# Fitting an antibody to a charged helical face of ClpS

How do you bind a surface where oily and charged side chains sit shoulder to shoulder? That is the problem posed by this mostly helical site on ClpS, the ATP-dependent Clp protease adapter protein from an unclassified Candidatus Pelagibacter. A binder has to cover methionine and isoleucine without stranding the nearby lysines, acids and histidines away from water or a polar partner.

The target sequence: MNNLLKLPKNIRKKKINAPKKIALYLLNDDFTSMDFVVKILIMYFNKHNHEAEKLMIKVHTYGKALCGIYSLDIGITKRNAVNKYSRDNSYPLKCISKKI

The starting antibody Fv: VH: EVQLQQSGAELVKPGASVKISCKASGYTFTKASMNWVKQSRGKSLEWIGYIFPVFDRTNYNQRFKGKATLTVDKSSSTAYIQLNSLTSEDSAVYYCARGTLDPDKGMDYWGQGTSVTVSS VL: DIVMTQTTSSLSASLGDRVTISCRASQDINNFLNWYQQKPDGTVKLLLYYASKLQSGVPSRFSGSGSGTDYSLTISNLEPEDIATYYCQQEIGYPFTFGGGTKLEIK

Predicted structure:
């Protein structure tokens, strides 16, 4: 529903959500190699090499780093792809999303 | 305030080595990078490489591999460049310059430069 | 290597003038372009980064513009302390490379 149109309840009074954006972060862990983190940043977040090196260091030194801001559907797809790719390569690297 | 203090001028003979220091203060040394830049007399600036002190992680301009070695001493917040097998082409001013972890920013603070003169 | 070209090697202008210094990259550098000022005594300072962002402590009469391969530094209302050589530098690809410099003299 809703939905739902119709129904009274939820009809025009329910807020019309503006397109949501989400921020994606990579989290630090003790097992994922530095070069794998750089690879993720280049392949999935379209960073150039030096930019990716800086962000990898930031993940280590600050515990996490912002990797990009995306529309909801693109962001969720990208988050899931990064996490799947990391597990397929036997790394526990986590990509998380936060609503903006 | 951020300061980068370099060691003094060097006059050296061909074939020798020299080690230039860059002492950093006013920031957390392991939360930034240190770049080295060469400027020959009357010429532009040439990037040699950088080091991230937190991991001793280096990146070199290919033209300087084998010529330059970048190191740090984290306990003294000091970066070093060693130049080997000196020739007259190595006569230049050498700068250290801090890079930040901000992905947009360039080298935001520079040392005063160290003149190296290679004389026969 | 990405070649950075500053076609004007020296430039003369009067106090109070507005000058523009050009920089061209041999390929798209996506605004990863810095501007540095080197005073005659050799002192180097960052002026602008990411093509147009002003470094802390730099006067607002300095501004940057451009995109892709073509960038410029504009200095409005020239002052005597602006006597220096100005370098562009790209930071998108290794090795980082500088333009040849533009020496600014005030008449």
């Amino acid at each position: 529903m809703n939905n739902l149109l119709k129904l009274p309840k939820n009809i025009r009074k329910k807020k019309i959500n503006a397109p949501k954006k989400i921020a994606l972060y990579l989290l630090n862990d003790d097992f994922t190699s530095m070069d794998f983190v750089v690879k993720i940043l280049i392949m999935y977040f379209n960073k150039h090499n030096h930019e990716a090196e800086k962000l990898m260091i930031k993940v280590h030194t600050y515990g996490k780093a912002l990797c990009g801001i995306y529309s909801l559907d693109i962001g969720i797809t990208k988050r899931n792809a990064v996490n799947k790719y990391s597990r397929d390569n036997s790394y526990p690297l986590k990509c998380i999303s936060k609503k903006i | 305030e951020v300061q980068l203090q370099q060691s003094g001028a060097e006059l050296v003979k061909p074939g020798a080595s020299v080690k230039i220091s860059c002492k950093a203060s006013g920031y957390t040394f392991t939360k930034a990078s240190m770049n080295w830049v060469k400027q020959s007399r009357g010429k532009s600036l040439e990037w040699i490489g950088y080091i991230f002190p937190v991991f001793d992680r280096t990146n070199y301009n290919q033209r300087f591999k084998g010529k330059a070695t970048l190191t740090v001493d984290k306990s003294s917040s000091t970066a070093y460049i060693q130049l080997n097998s000196l020739t007259s082409e190595d006569s230049a001013v050498y700068y250290c310059a801090r890079g930040t972890l901000d992905p947009d920013k360039g080298m935001d603070y520079w040392g005063q430069g160290t003149s190296v003169t290679v004389s026969s | 290597d990405i070649v950075m070209t500053q076609t004007t090697s020296s430039l003369s202008a009067s106090l109070g003038d507005r000058v523009t210094i050009s920089c061209r990259a041999s390929q798209d550098i996506n605004n990863f372009l810095n501007w540095y000022q080197q005073k005659p005594d050799g002192t180097v300072k960052l002026l602008l980064y990411y093509a147009s962002k002003l470094q802390s402590g730099v006067p607002s009469r300095f501004s940057g513009s451009g995109s892709g391969t073509d960038y410029s530094l504009t200095i409005s209302n020239l002052e005597p302390e602006d006597i220096a050589t100005y370098y562009c530098q790209q930071e998108i690809g290794y090795p980082f490379t500088f333009g040849g410099g533009t020496k600014l003299e005030i008449k």

Every structure and binding effect here is computed, not measured. Binder residues carry a VH or VL label, and all others belong to ClpS. Numbering runs sequentially along each chain, not by an antibody scheme. Each step starts from the parent sequence, the best design so far.

## VH K31L/P103L

Does VH K31L/P103L enhance predicted affinity over the starting design? Yes, it does. In CDR-H3, VH P103 only grazes ClpS E51, K54 and K58, whereas leucine rests against K54 and L55. In CDR-H1, VH K31L trades contact with Y62 for T61, and elsewhere VH L101 gains K54.

Lysine has a long hydrocarbon stem, so leucine is a plausible neighbour, though either substitution could supply the gain. Both enter the parent sequence.

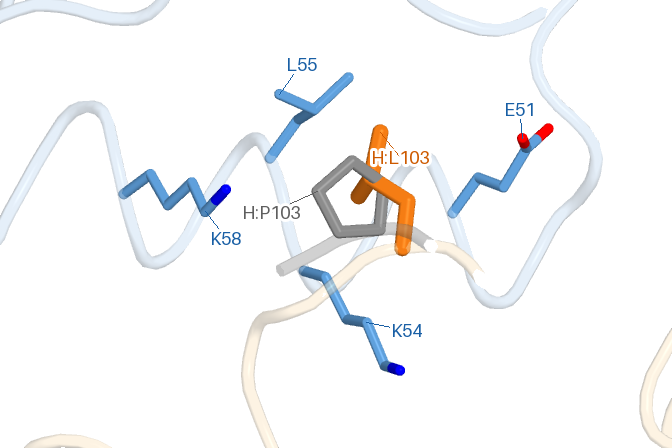
VH P103L, with the old side chain gray, the new one orange, and target E51, K54, L55 and K58 blue. The close-ups each come from a single predicted structure, whose polar contacts are dashed; only those that persist from model to model count as bonds in the text.

## VH Y50T/R57L and VL Y94F

Can VH Y50T/R57L with VL Y94F out-bind the parent sequence? No, it is predicted to fall far short. In the parent, both tyrosines hydrogen-bond to ClpS H50, while VH R57 lies against M34 and M56 and forms salt bridges with D35 and E53. The variant cannot be placed reliably, so lost polar pairing is only a likely explanation.

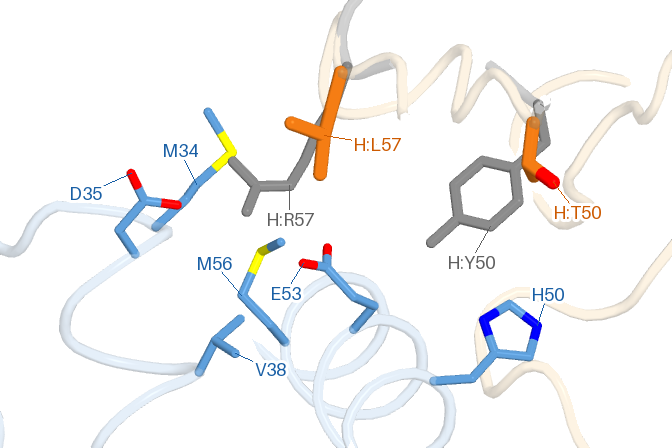
VH Y50T/R57L overlaid on the parent pose, near target M34, D35, H50, E53 and M56.

## VH F55S and VL F96W

Do VH F55S and VL F96W make the binder stickier? No, much less sticky, by prediction. The original VH F55 covers ClpS M34, I57 and H60, and VL F96 touches H50. No dependable complex emerges. Serine may be too polar for its patch, or tryptophan too bulky for its space.

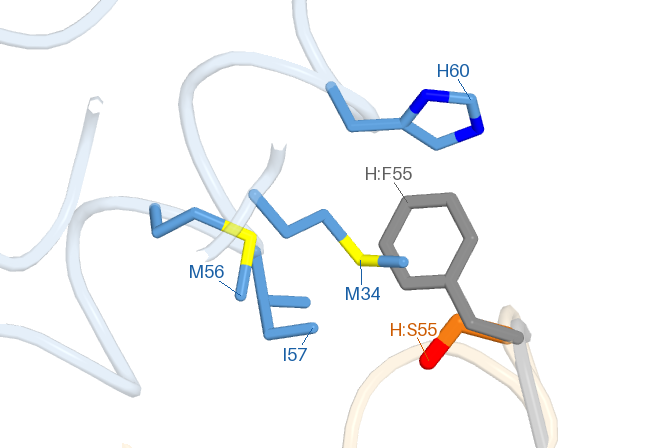
VH F55S overlaid on the parent pose, near target M34, M56, I57 and H60.

## VL I92V/F96L

Does VL I92V/F96L leave binding intact? Yes, predicted binding is essentially untouched. These smaller CDR-L3 side chains still reach ClpS H48 and H50 respectively, and the VL V92 backbone now hydrogen-bonds with the backbone of N49 and H50. VL E91 also gains a salt bridge to K54. The added contacts bring no clear advantage, and the parent sequence stays.

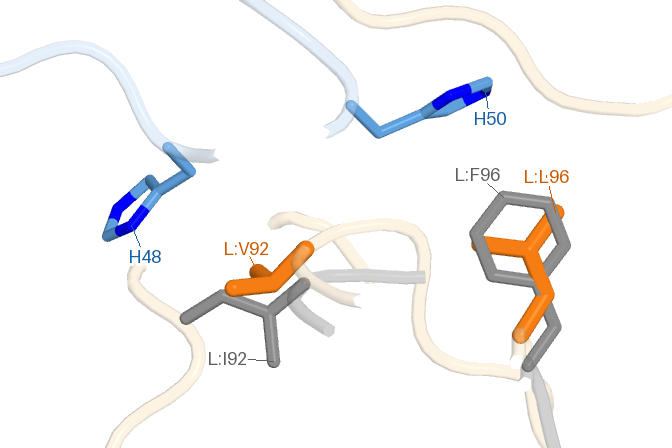
VL I92V/F96L beside target H48 and H50.

## VH F52A and VL I92V

Suppose VH F52A and VL I92V were present: would this be a poorer binder? Yes, it is predicted to be far poorer, with no trustworthy bound structure. VH F52, in CDR-H2, normally leans on ClpS I57. The valine facing H48 is tolerated in the previous step, so suspicion falls on the missing ring.

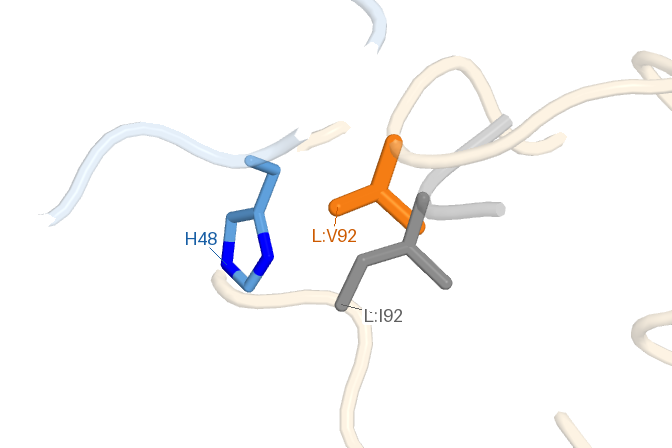
VL I92V beside target H48.

## VH F52L and VL F96W

Does VH F52L with VL F96W enhance affinity? No, predicted affinity is greatly diminished. The parent's phenylalanines meet ClpS I57 and H50 respectively, but where their replacements sit is uncertain. Leucine may be a poor substitute for a flat ring, or tryptophan may crowd the histidine.

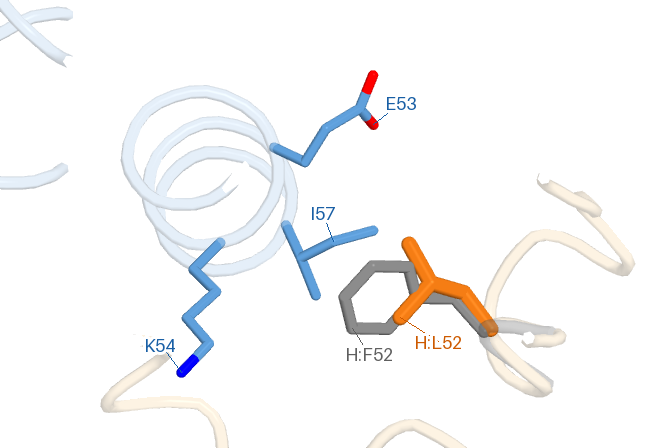
VH F52L overlaid on the parent pose, near target E53, K54 and I57.

## VH Y50D/F55Y

Can VH Y50D/F55Y out-bind the parent sequence? No, its computed binding falls far short. VH Y55 keeps the phenylalanine's contacts and adds a hydrogen bond to the backbone of ClpS H60. VH D50, however, loses the tyrosine's hold on H50, and VH L31, VH L101 and VH L103 each shed some packing. Aspartate is probably too short to stand in for tyrosine, although its effect is not isolated.

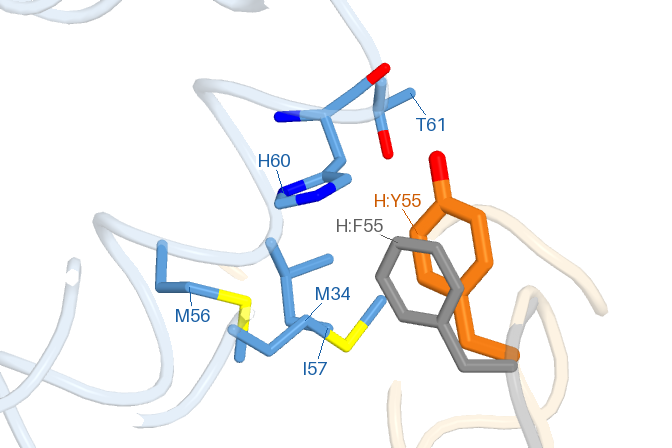
VH F55Y beside target M34, I57 and H60.

## VL I92V/Y94D/F96L

Does VL I92V/Y94D/F96L make the binder stickier? No, it is modelled as about equally sticky and is not kept. VL V92 and VL L96 preserve contact with ClpS H48 and H50. VL D94 still touches H50 but gives up the tyrosine's hydrogen bond and its contact with N49. A new hydrogen bond from the VL G93 backbone to H50 may compensate.

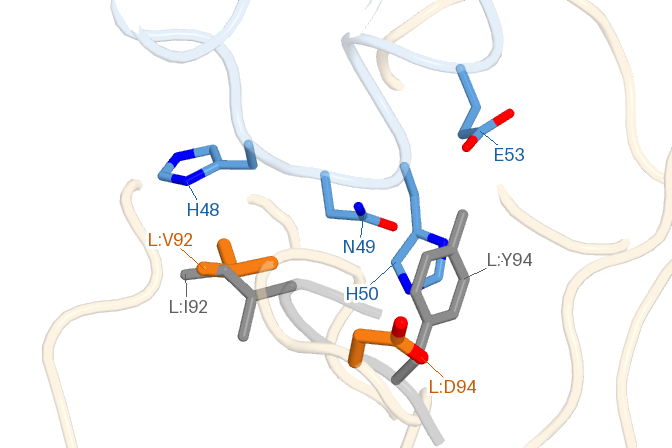
VL I92V/Y94D beside target H48, N49, H50 and E53.

## VH Y50F/L103I

Does VH Y50F/L103I leave binding intact? No, it impairs predicted binding. VH F50 still rests on ClpS H50 but has no hydroxyl to bond with it. VH I103 keeps K54 and L55 and adds E51. The missing hydrogen bond is the simpler explanation, though isoleucine's different branching could also cost something.

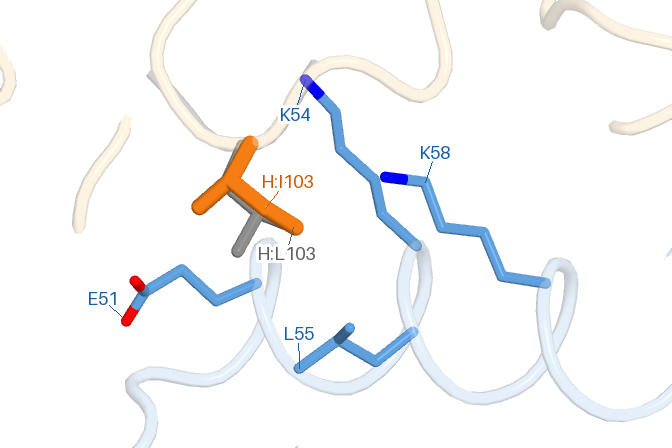
VH L103I beside target E51, K54, L55 and K58.

## VH F52I/N59R/L101F

Would the antibody bind more poorly with VH F52I/N59R/L101F? Yes, far more poorly, the prediction says. In the parent, VH F52 and VH L101 both meet ClpS I57, the leucine also reaches K54 and K58, and VH N59 has no lasting contact. Reshaping both neighbours of I57 may spoil the fit, but there is no reliable structure to confirm it.

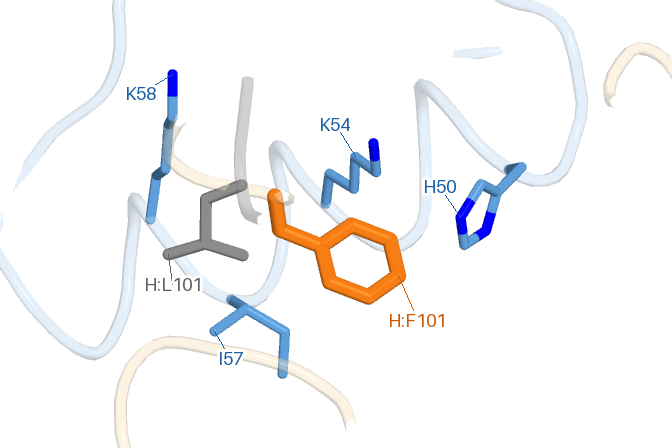
VH L101F overlaid on the parent pose, near target H50, K54, I57 and K58.

## VH Y50N/R57Y

Does VH Y50N/R57Y show enhanced affinity? No, computed affinity drops sharply, and the binding geometry is unresolved. Asparagine lacks the ring that rests on ClpS H50, and neutral tyrosine cannot reproduce arginine's salt bridges to D35 and E53. Either loss could be responsible.

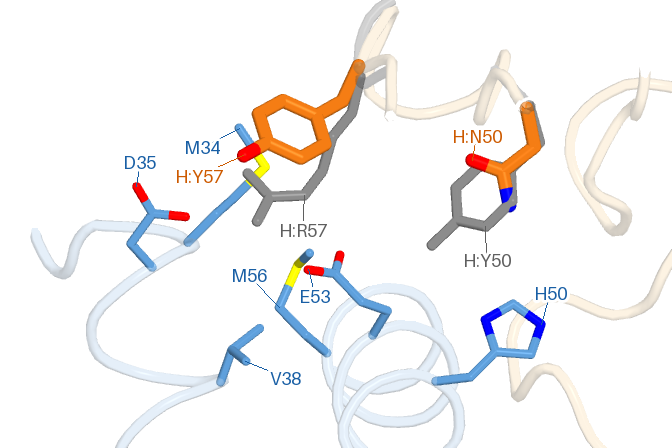
VH Y50N/R57Y overlaid on the parent pose, near target M34, D35, H50, E53 and M56.

## VH F55A and VL I92V/F96L

Can VH F55A with VL I92V/F96L out-bind the parent sequence? Yes, it is predicted to, and all three substitutions carry forward. Alanine keeps only ClpS M34 from the ring's contacts, while VH V54 picks up H60. VL V92 and VL L96 retain their partners, with an added backbone hydrogen bond between the valine and H50. VL N30 gains a hydrogen bond to H48, though VH L31 loses T61 and VL F32 loses E51.

The VL pair alone ties with the same parent, so VH F55A appears to tip the balance in this setting. A small nonpolar residue may let the surrounding loops settle better.

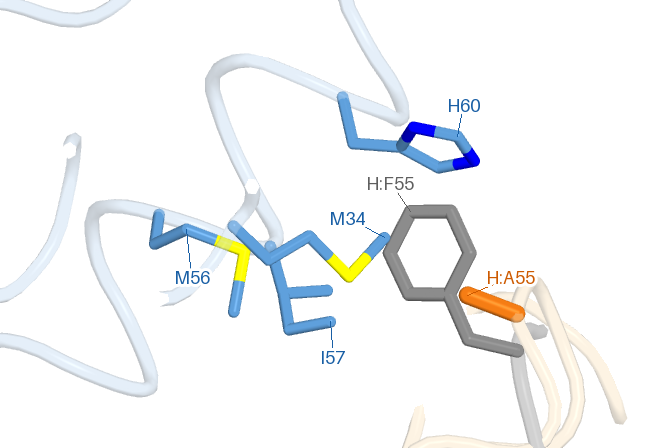
VH F55A beside target M34, M56, I57 and H60.

## VH V54S/D102V/L103I

Does VH V54S/D102V/L103I make the new parent stickier? No, it is expected to be much less sticky, and no convincing pose is found. In the parent, VH V54 covers ClpS I57 and H60, the VH D102 backbone bonds to K54, and VH L103 meets E51, K54 and L55. Lost nonpolar cover or a reshaped CDR-H3 might explain the drop.

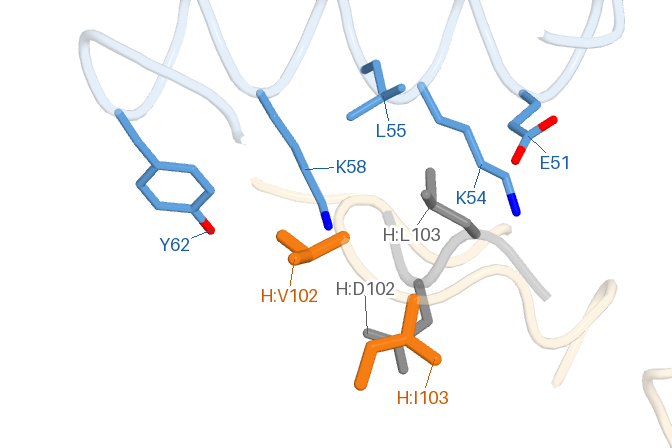
VH D102V/L103I overlaid on the parent pose, near target E51, K54, L55, K58 and Y62.

## VL S52N/V92I

Does binding survive VL S52N/V92I intact? No, it is predicted to weaken. In CDR-L2, neither VL S52 nor its replacement holds a target contact. The restored VL I92 still touches ClpS H48 but lacks valine's backbone bond to H50. Valine may fit this parent better, although an indirect effect of the asparagine remains possible.

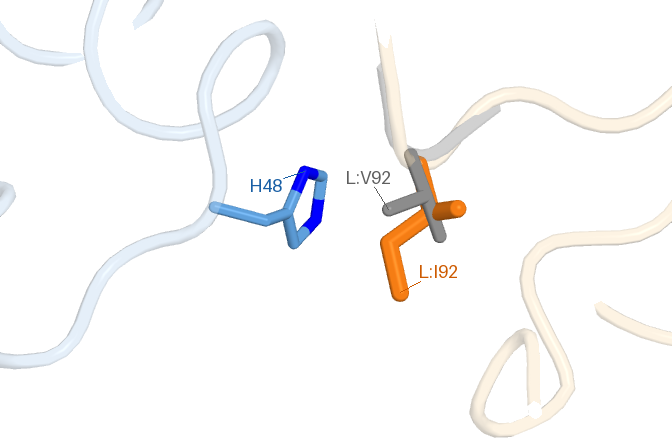
VL V92I beside target H48.

## VH G99S and VL Y94D

Suppose VH G99S and VL Y94D were present: would this be a poorer binder? No, it is predicted to be a better one, and both join the parent sequence. VH S99 brushes ClpS K54, where glycine makes no regular contact. VL D94 gives up the tyrosine's contacts with H50 and E53 and only skims N49.

Elsewhere, VH Y50 regains a hydrogen bond to H50 and VH F52 adds E53 and K54, while VL V92 loses its backbone bond. The benefit may come from better seating of VH, since the new side chains' own contacts do not explain it.

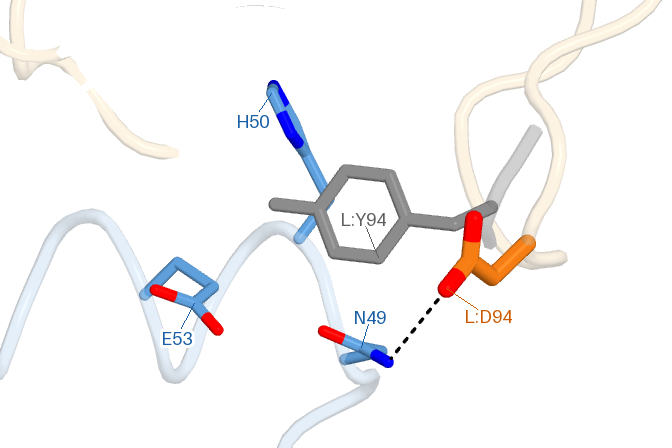
VL Y94D beside target N49, H50 and E53.

## VH D102L/L103R

Does VH D102L/L103R enhance affinity? No, modelled affinity is greatly diminished, with no credible bound arrangement. The substitutions remove an acid whose backbone bonds to ClpS K54 and put a positive charge where leucine meets E51, K54 and L55. Repulsion from K54 and K58 is one plausible cause.

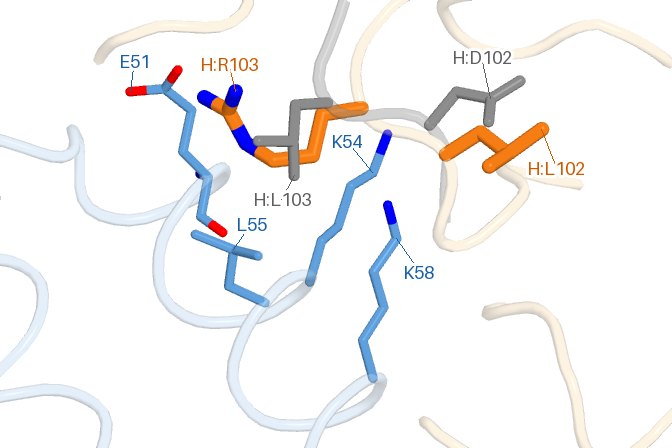
VH D102L/L103R overlaid on the parent pose, near target E51, K54, L55 and K58.

## VH R57H and VL N30Y

Can VH R57H with VL N30Y out-bind the parent sequence? No, the prediction puts it far behind. VH H57 touches ClpS M56 and hydrogen-bonds to E53, but loses M34 and the salt bridges to D35 and E53. In CDR-L1, VL Y30 engages H48 more fully than asparagine does, which points to the lost arginine as the likelier cause.

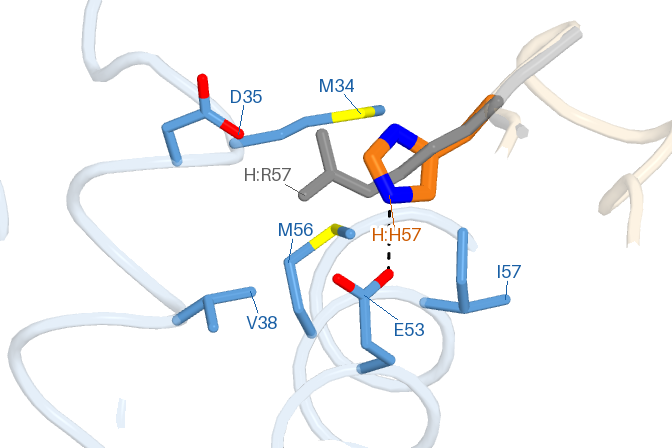
VH R57H beside target M34, D35, E53 and M56.

## VH K31L/F55A/G99S/P103L and VL I92V/Y94D/F96L

The best design overall combines these substitutions and is predicted to bind far better than the start, with a confidently modelled interface.

Its sequence: VH: EVQLQQSGAELVKPGASVKISCKASGYTFTLASMNWVKQSRGKSLEWIGYIFPVADRTNYNQRFKGKATLTVDKSSSTAYIQLNSLTSEDSAVYYCARSTLDLDKGMDYWGQGTSVTVSS VL: DIVMTQTTSSLSASLGDRVTISCRASQDINNFLNWYQQKPDGTVKLLLYYASKLQSGVPSRFSGSGSGTDYSLTISNLEPEDIATYYCQQEVGDPLTFGGGTKLEIK

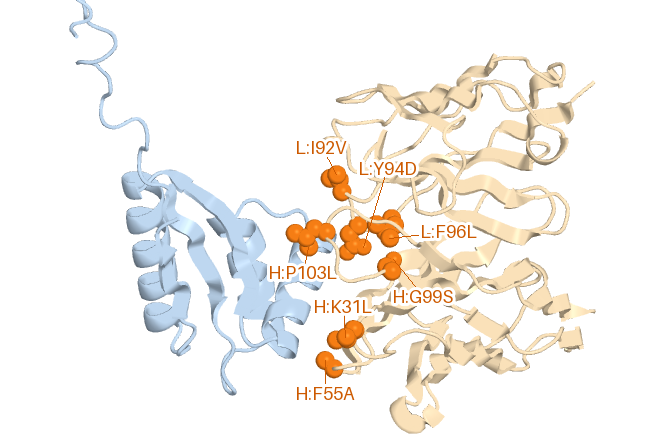
The final complex, with ClpS pale blue, the binder pale orange and side chains that differ from the start as orange spheres.

## What this face of ClpS wants

The predictions favor an interface carried mainly by VH. In CDR-H2, that means a tyrosine at VH 50 to offer ClpS H50 a ring and a hydroxyl, a phenylalanine at VH 52 against I57, and an arginine at VH 57 to pair with D35 and E53. In CDR-H3, they favor backbone hydrogen bonds to K54, with leucines at VH 101 and VH 103 covering the neighbouring helix surface.

Around that core, the favored design uses smaller side chains: alanine at VH 55, valine at VL 92, aspartate at VL 94 and leucine at VL 96. Because substitutions come in groups, these individual preferences are inferences. The predictions argue against replacing VH Y50, VH F52 or VH R57, and against combinations that remove VH D102, put serine at VH 54 or VH 55, or bring tryptophan to VL 96.